Minibinder substitutions against Rap1a

The target was the Rap1a immunity protein domain-containing protein from Enterobacterales, possibly a single domain of it: MGFTMKKTLALFSALIPLYSVAGFYNGNDLDYWASSLSKSNKGLPLTASNESDASAFQGYVAGVYDTGEGVLFCPPERSALKQMTDIVTDYLIKHPEKRNAQGADLVSIALSEKFPCKK

The starting design was a 92-residue minibinder: SEEERRKEIERRLVPLLERLKKENPGLAGITPKEVFARFRKKIEKSGKKASEKEYIRYFADELYDLAKDRLEAEGISEMTFRIYIFRLYLAQ

Folding the sequences together gives this model.
Amino acid sequence: MGFTMKKTLALFSALIPLYSVAGFYNGNDLDYWASSLSKSNKGLPLTASNESDASAFQGYVAGVYDTGEGVLFCPPERSALKQMTDIVTDYLIKHPEKRNAQGADLVSIALSEKFPCKK
Amino acid sequence: SEEERRKEIERRLVPLLERLKKENPGLAGITPKEVFARFRKKIEKSGKKASEKEYIRYFADELYDLAKDRLEAEGISEMTFRIYIFRLYLAQ
């Protein structure tokens, strides 16, 4: 197809609606949960809500990890969940402008930056 | 056999590619034969048995490389594309 770049862009604009896909949680939800886990790791006082939020973050990251490992990111064998949650927490802190994106996408991107799959 | 397994996975990837081409005319010139030849070469080079997840990753990566100039011009990273392909595959 010998379309001009402008025509290709018009047709291509529907190509990848990645951030329009619905999910239950975004990066703001994850960041809030991650702050509770960070408090727990530092021995700071937690409410019952904070403990629940910390567990939610761990479970969420673990779920994305188990689904995407080997496709979206390639960590070493025997990688610890704590290492994964630390990486995701750091990513959320460093990229507040991306927090409106779907949470699972942000987890996958964060892990892929540290553990890219061999091409 | 490993060849039979690979062909079965390839058969499941054909409808995915056709859906992508239907939704994205900029991919219309890309054939399953072209994509599969590229990732078969990668699997042969690795010298090991590939998992289904590895086949999906190779498919996404080779398809991205074939459309790289267009996808990069649209601001679509290799990682963003891989996420999209994987989600479409799981939805099958």

The site took in the target's D66 to L72, which run from a helix into a loop, a helical face bearing D105, S108, I109 and S112, the tail at C117 to K119, and a patch around L18. The binder met it mainly with helices 3 and 4. All structures and effects here came from computational prediction, and none was confirmed by experiment. Each mutant was made from, and compared with, the baseline, meaning the best design up to then.

1. Y to L at position 84, in binder helix 4, replaced a ring that lay against target P17 and L18. Predicted binding was essentially unchanged, and the baseline stayed. Leucine still touched L18, suggesting that the ring was dispensable here.

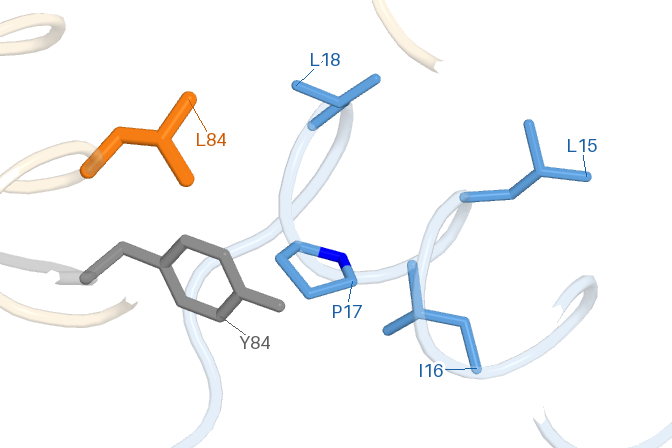
Y84L beside target P17 and L18, with the old side chain gray, the new one orange and target residues blue. Here and below, any dashes link polar atoms that lie close in one sampled model; the text follows the consensus of the predictions, so the two can differ.

2. R to Q at position 57, in helix 3, replaced an arginine that hydrogen-bonded to the target backbone at G70 and K118 and rested on V71 and C117. The modelled interaction got far weaker, and the mutant was dropped. It could not be placed reliably on the target. Glutamine can donate hydrogen bonds, but probably lacked the reach or charge needed.

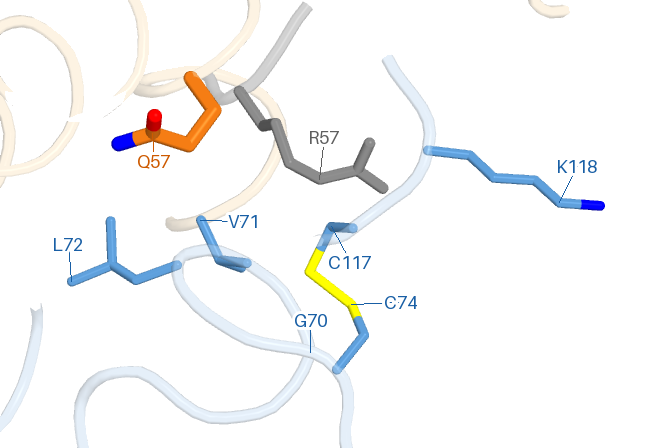
R57Q with target G70, V71, C117 and K118.

3. K to R at position 53, in helix 3, exchanged a lysine that hydrogen-bonded to the backbone of target D66, T67 and E69 and touched V71. This was predicted to diminish binding, so lysine stayed. Arginine kept the same partners, leaving the loss unexplained by contacts. Its broad, flat tip may fit this backbone less well than a compact amine.

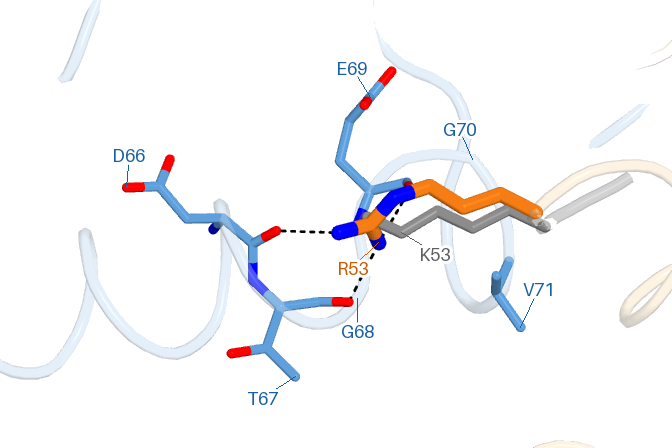
K53R with target D66, T67, E69 and V71.

4. E to D at position 23, in helix 1, shortened a side chain that only grazed target A14. The modelled interaction got stronger, and this became the baseline. The binder shifted, D23 settled against target L18, and binder D61 reached target K119, while Y84 left target P17. The gain may have come from the overall repositioning more than from aspartate itself.

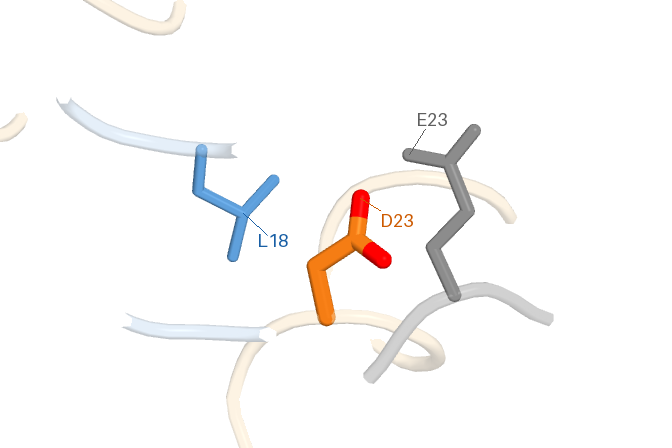
E23D next to target L18.

5. I to V at position 83, in helix 4, trimmed a residue nestled against target L72 and I109. Predicted binding fell sharply, and isoleucine was retained. No trustworthy arrangement of the complex emerged. Valine is just one carbon smaller, so this hydrophobic spot seemed to need close filling.

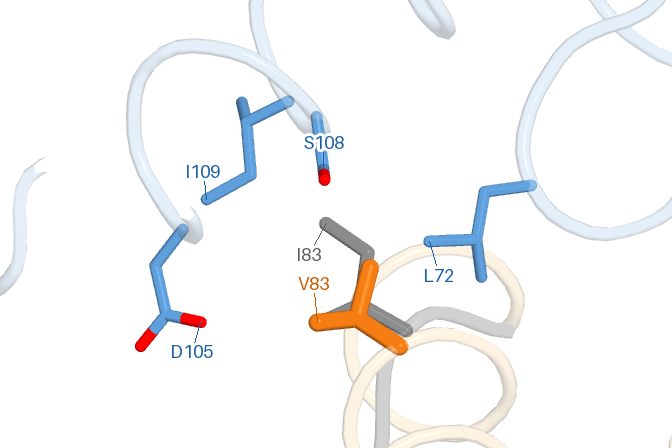
I83V with target L72, D105, S108 and I109.

6. R to L at position 57 removed an arginine that now hydrogen-bonded to the target's G70 backbone and touched V71, C74 and C117. The substitution was predicted to diminish binding greatly and was discarded. The binder's placement became uncertain. Leucine offers a greasy surface, but presumably could not replace arginine's long reach to the backbone.

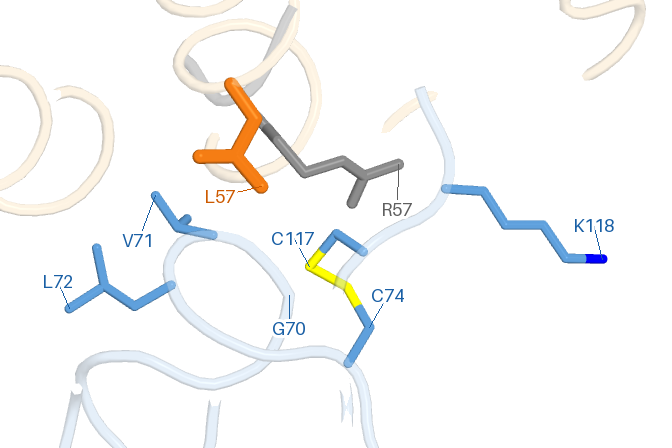
R57L laid onto the earlier design's pose, with target G70, V71, C74 and C117.

7. K to L at position 53 took away the amine that bonded to the backbone of target D66, T67 and E69. The modelled interaction became much weaker, leaving the baseline in place. There was no dependable pose to inspect. Backbone carbonyls at the end of a helix welcome a positively charged donor, which likely made leucine a poor replacement.

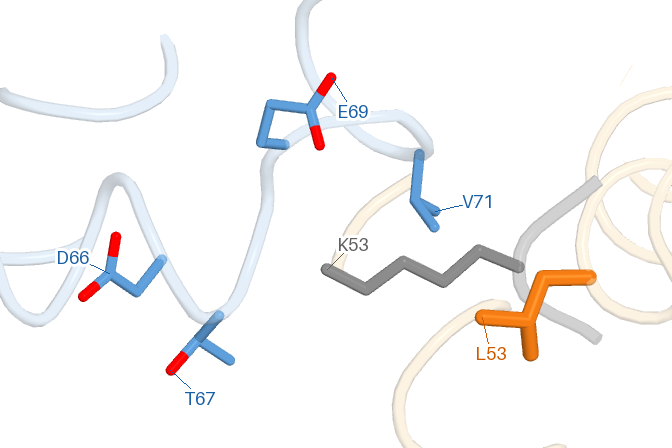
K53L laid onto the earlier design's pose, with target D66, T67, E69 and V71.

8. M to I at position 79, in helix 4, replaced a flexible side chain lying on target L72, S108 and S112. The substitution was predicted to boost binding and was carried forward. Isoleucine kept S112 and traded L72 and S108 for I109. A compact, branched hydrophobe may sit more snugly on this target helix.

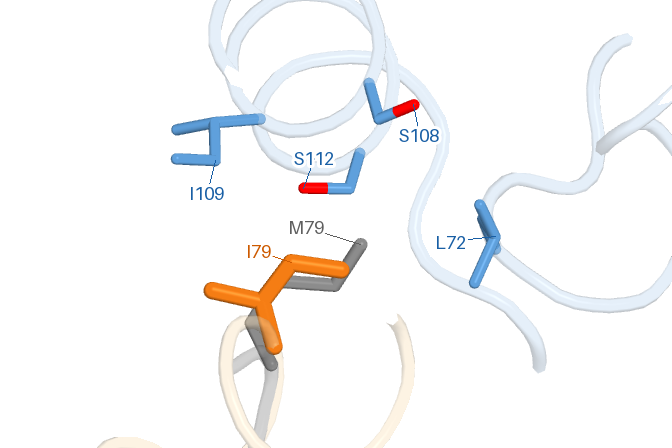
M79I with target L72, S108, I109 and S112.

9. I to E at position 79 put a charge where isoleucine had touched target I109 and S112. Modelled binding weakened severely, and the mutant was set aside. Glutamate touched only S112, the binder moved, and its N24 and I76 lost hold of target Y19. A carboxylate was probably ill suited to covering the nonpolar I109.

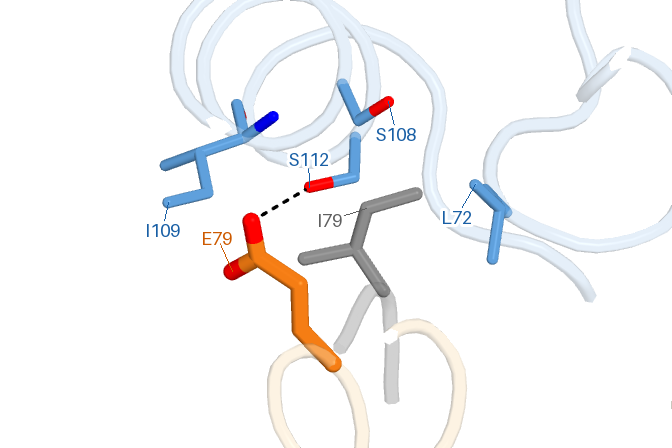
I79E with target I109 and S112.

10. I to W at position 56, in helix 3, enlarged a residue that just brushed target V71. The modelled interaction got weaker, so the baseline held. Tryptophan did lie against V71, but the binder shifted, losing the contacts of N24 and I76 with target Y19 and the salt bridge from D65 to target K119. The added bulk may have nudged it out of position.

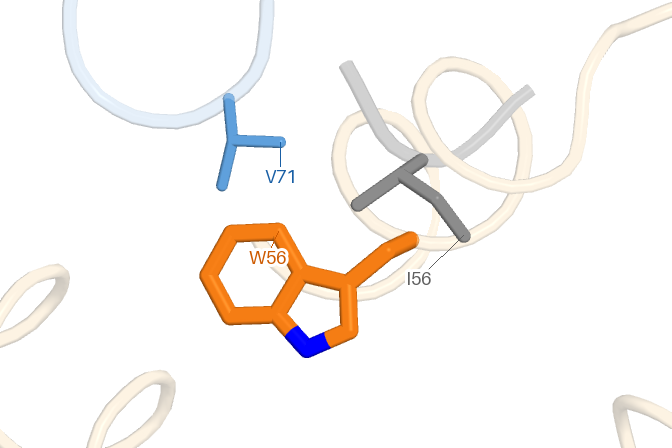
I56W beside target V71.

11. I to K at position 83 introduced a charge at a residue then touching target L72, D105 and S108. A large loss of binding was predicted, and the substitution was not kept. Lysine retained L72 and formed a salt bridge with D105, but the pose moved, contacts with target Y19 were lost, and binder K53 let go of the target's E69 backbone. The new ion pair apparently could not make up for isoleucine's fit.

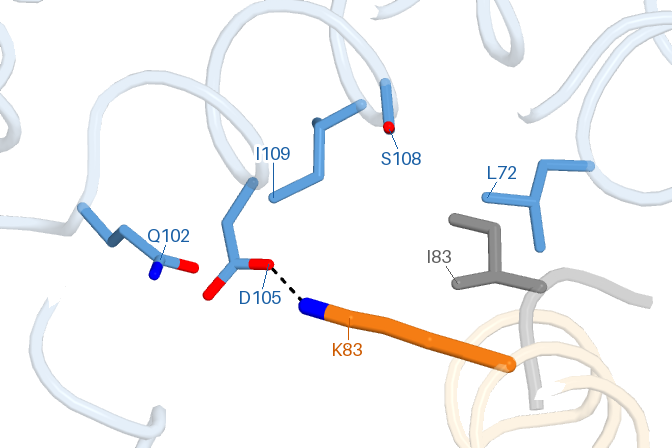
I83K with target L72, D105 and S108.

12. F to W at position 86, in helix 4, changed a ring that rested on target T67, V71 and L72. The modelled interaction strengthened, making this the baseline. Tryptophan stayed on V71 and L72 and hydrogen-bonded to the T67 backbone. Elsewhere, binder D65 lost its salt bridge to target K119, and binder R82 left L72 and approached that like-charged lysine. A ring with some polarity may suit this mix of backbone and hydrophobic surface.

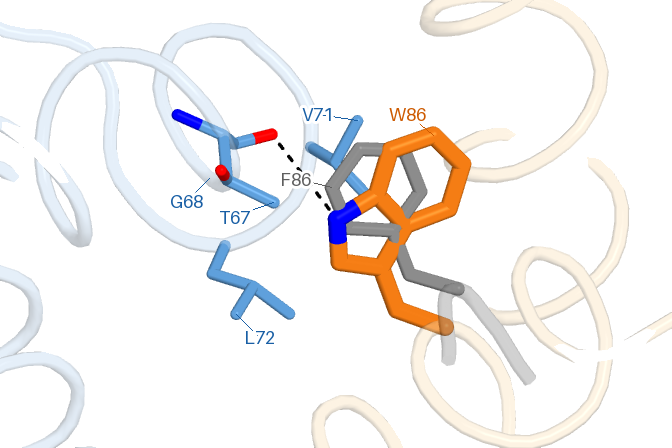
F86W with target T67, V71 and L72.

13. I to W at position 79 placed a large ring where isoleucine met target I109 and S112. Binding was predicted to diminish steeply, so isoleucine remained. Tryptophan touched the same residues, and the contacts alone did not account for the drop. It may simply have been too bulky.

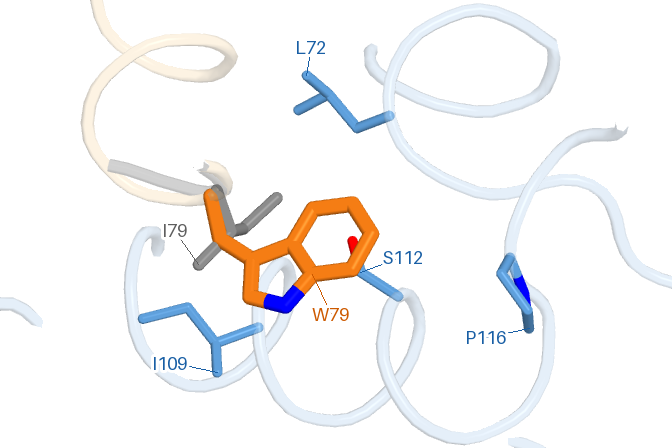
I79W with target I109 and S112, the old binder laid onto the new pose.

14. R to I at position 57 replaced the arginine bonded to the target's G70 backbone and lying on V71 and C117. The modelled interaction got much weaker, and the mutant was dropped. Isoleucine preserved the packing but not the hydrogen bond, and binder K53 lost its bonds to target D66 and T67. Together with the glutamine and leucine mutants, this suggested that arginine's long, charged side chain helped seat helix 3.

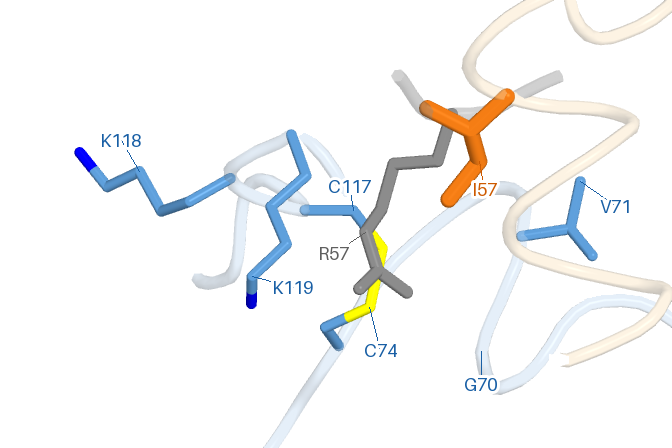
R57I with target G70, V71 and C117.

15. W to H at position 86 shrank the ring that bonded to the target's T67 backbone and covered V71 and L72. Predicted binding stayed about level, and tryptophan was kept. Histidine touched T67 and V71 without the hydrogen bond or the L72 contact, so neither appeared essential.

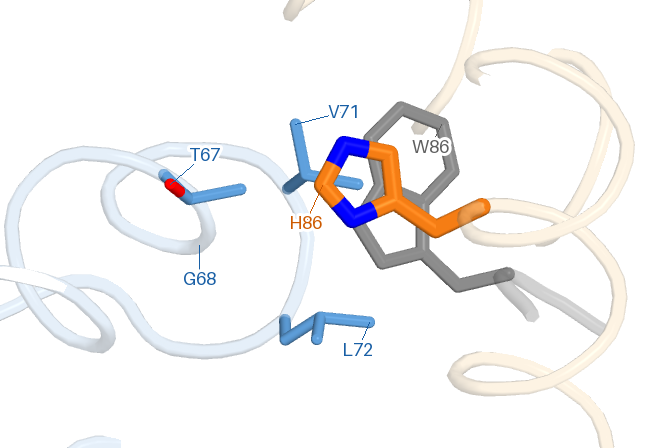
W86H with target T67, V71 and L72.

16. R to W at position 19, in helix 1, altered a binder residue in only glancing contact with target L18. This was predicted to diminish binding substantially, and the baseline stood. Tryptophan lay on target L15 and the pose shifted, with binder Y84 moving from target Y19 to L15 and W86 losing its bond to target T67. The new contact at the edge may have pulled the main interface out of register.

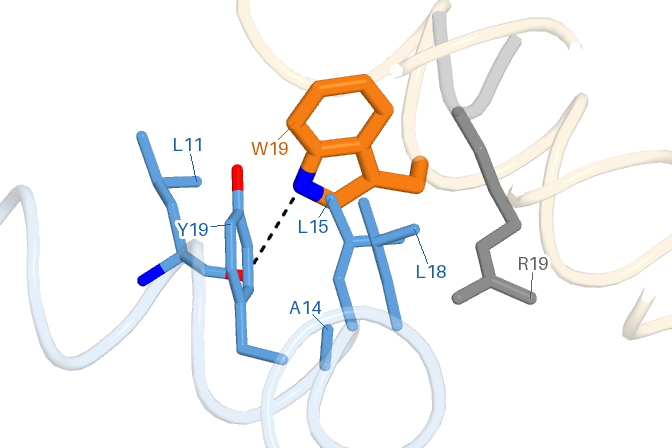
R19W with target L15, L18 and Y19.

The best design was mutant 12, combining E23D, M79I and F86W. It had a confidently modelled interface and far stronger predicted binding than the start: SEEERRKEIERRLVPLLERLKKDNPGLAGITPKEVFARFRKKIEKSGKKASEKEYIRYFADELYDLAKDRLEAEGISEITFRIYIWRLYLAQ

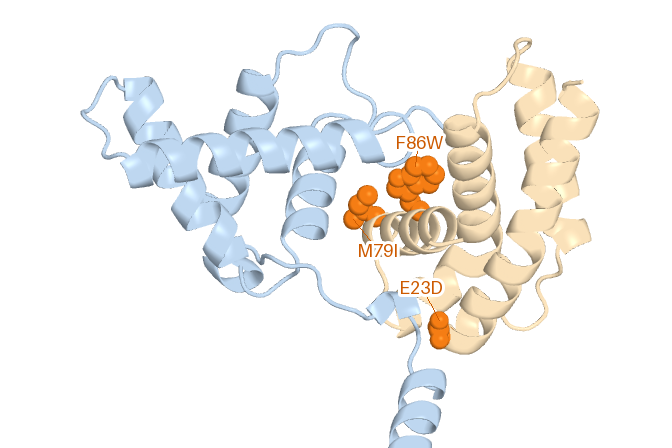
The final complex, with the target pale blue, the binder pale orange and side chains that differ from the start as orange spheres.

The predictions favored long, positively charged donors on binder helix 3 facing the target backbone: lysine at 53 for D66, T67 and E69, and arginine at 57 for G70. On helix 4 they favored closely fitting hydrophobes, with isoleucine at 79 against target I109 and S112 and at 83 against L72 and I109. Position 86 did best with tryptophan or histidine beside target T67 and V71. Aspartate was preferred to glutamate at 23, while 84 tolerated leucine. Binder E78 paired with target K119, and R87 with Q102 and D105, though neither was varied. The changes to avoid, by these predictions, were replacing K53 or R57 even conservatively, putting charge at 79 or 83, shrinking 83, and adding tryptophan at 19, 56 or 79.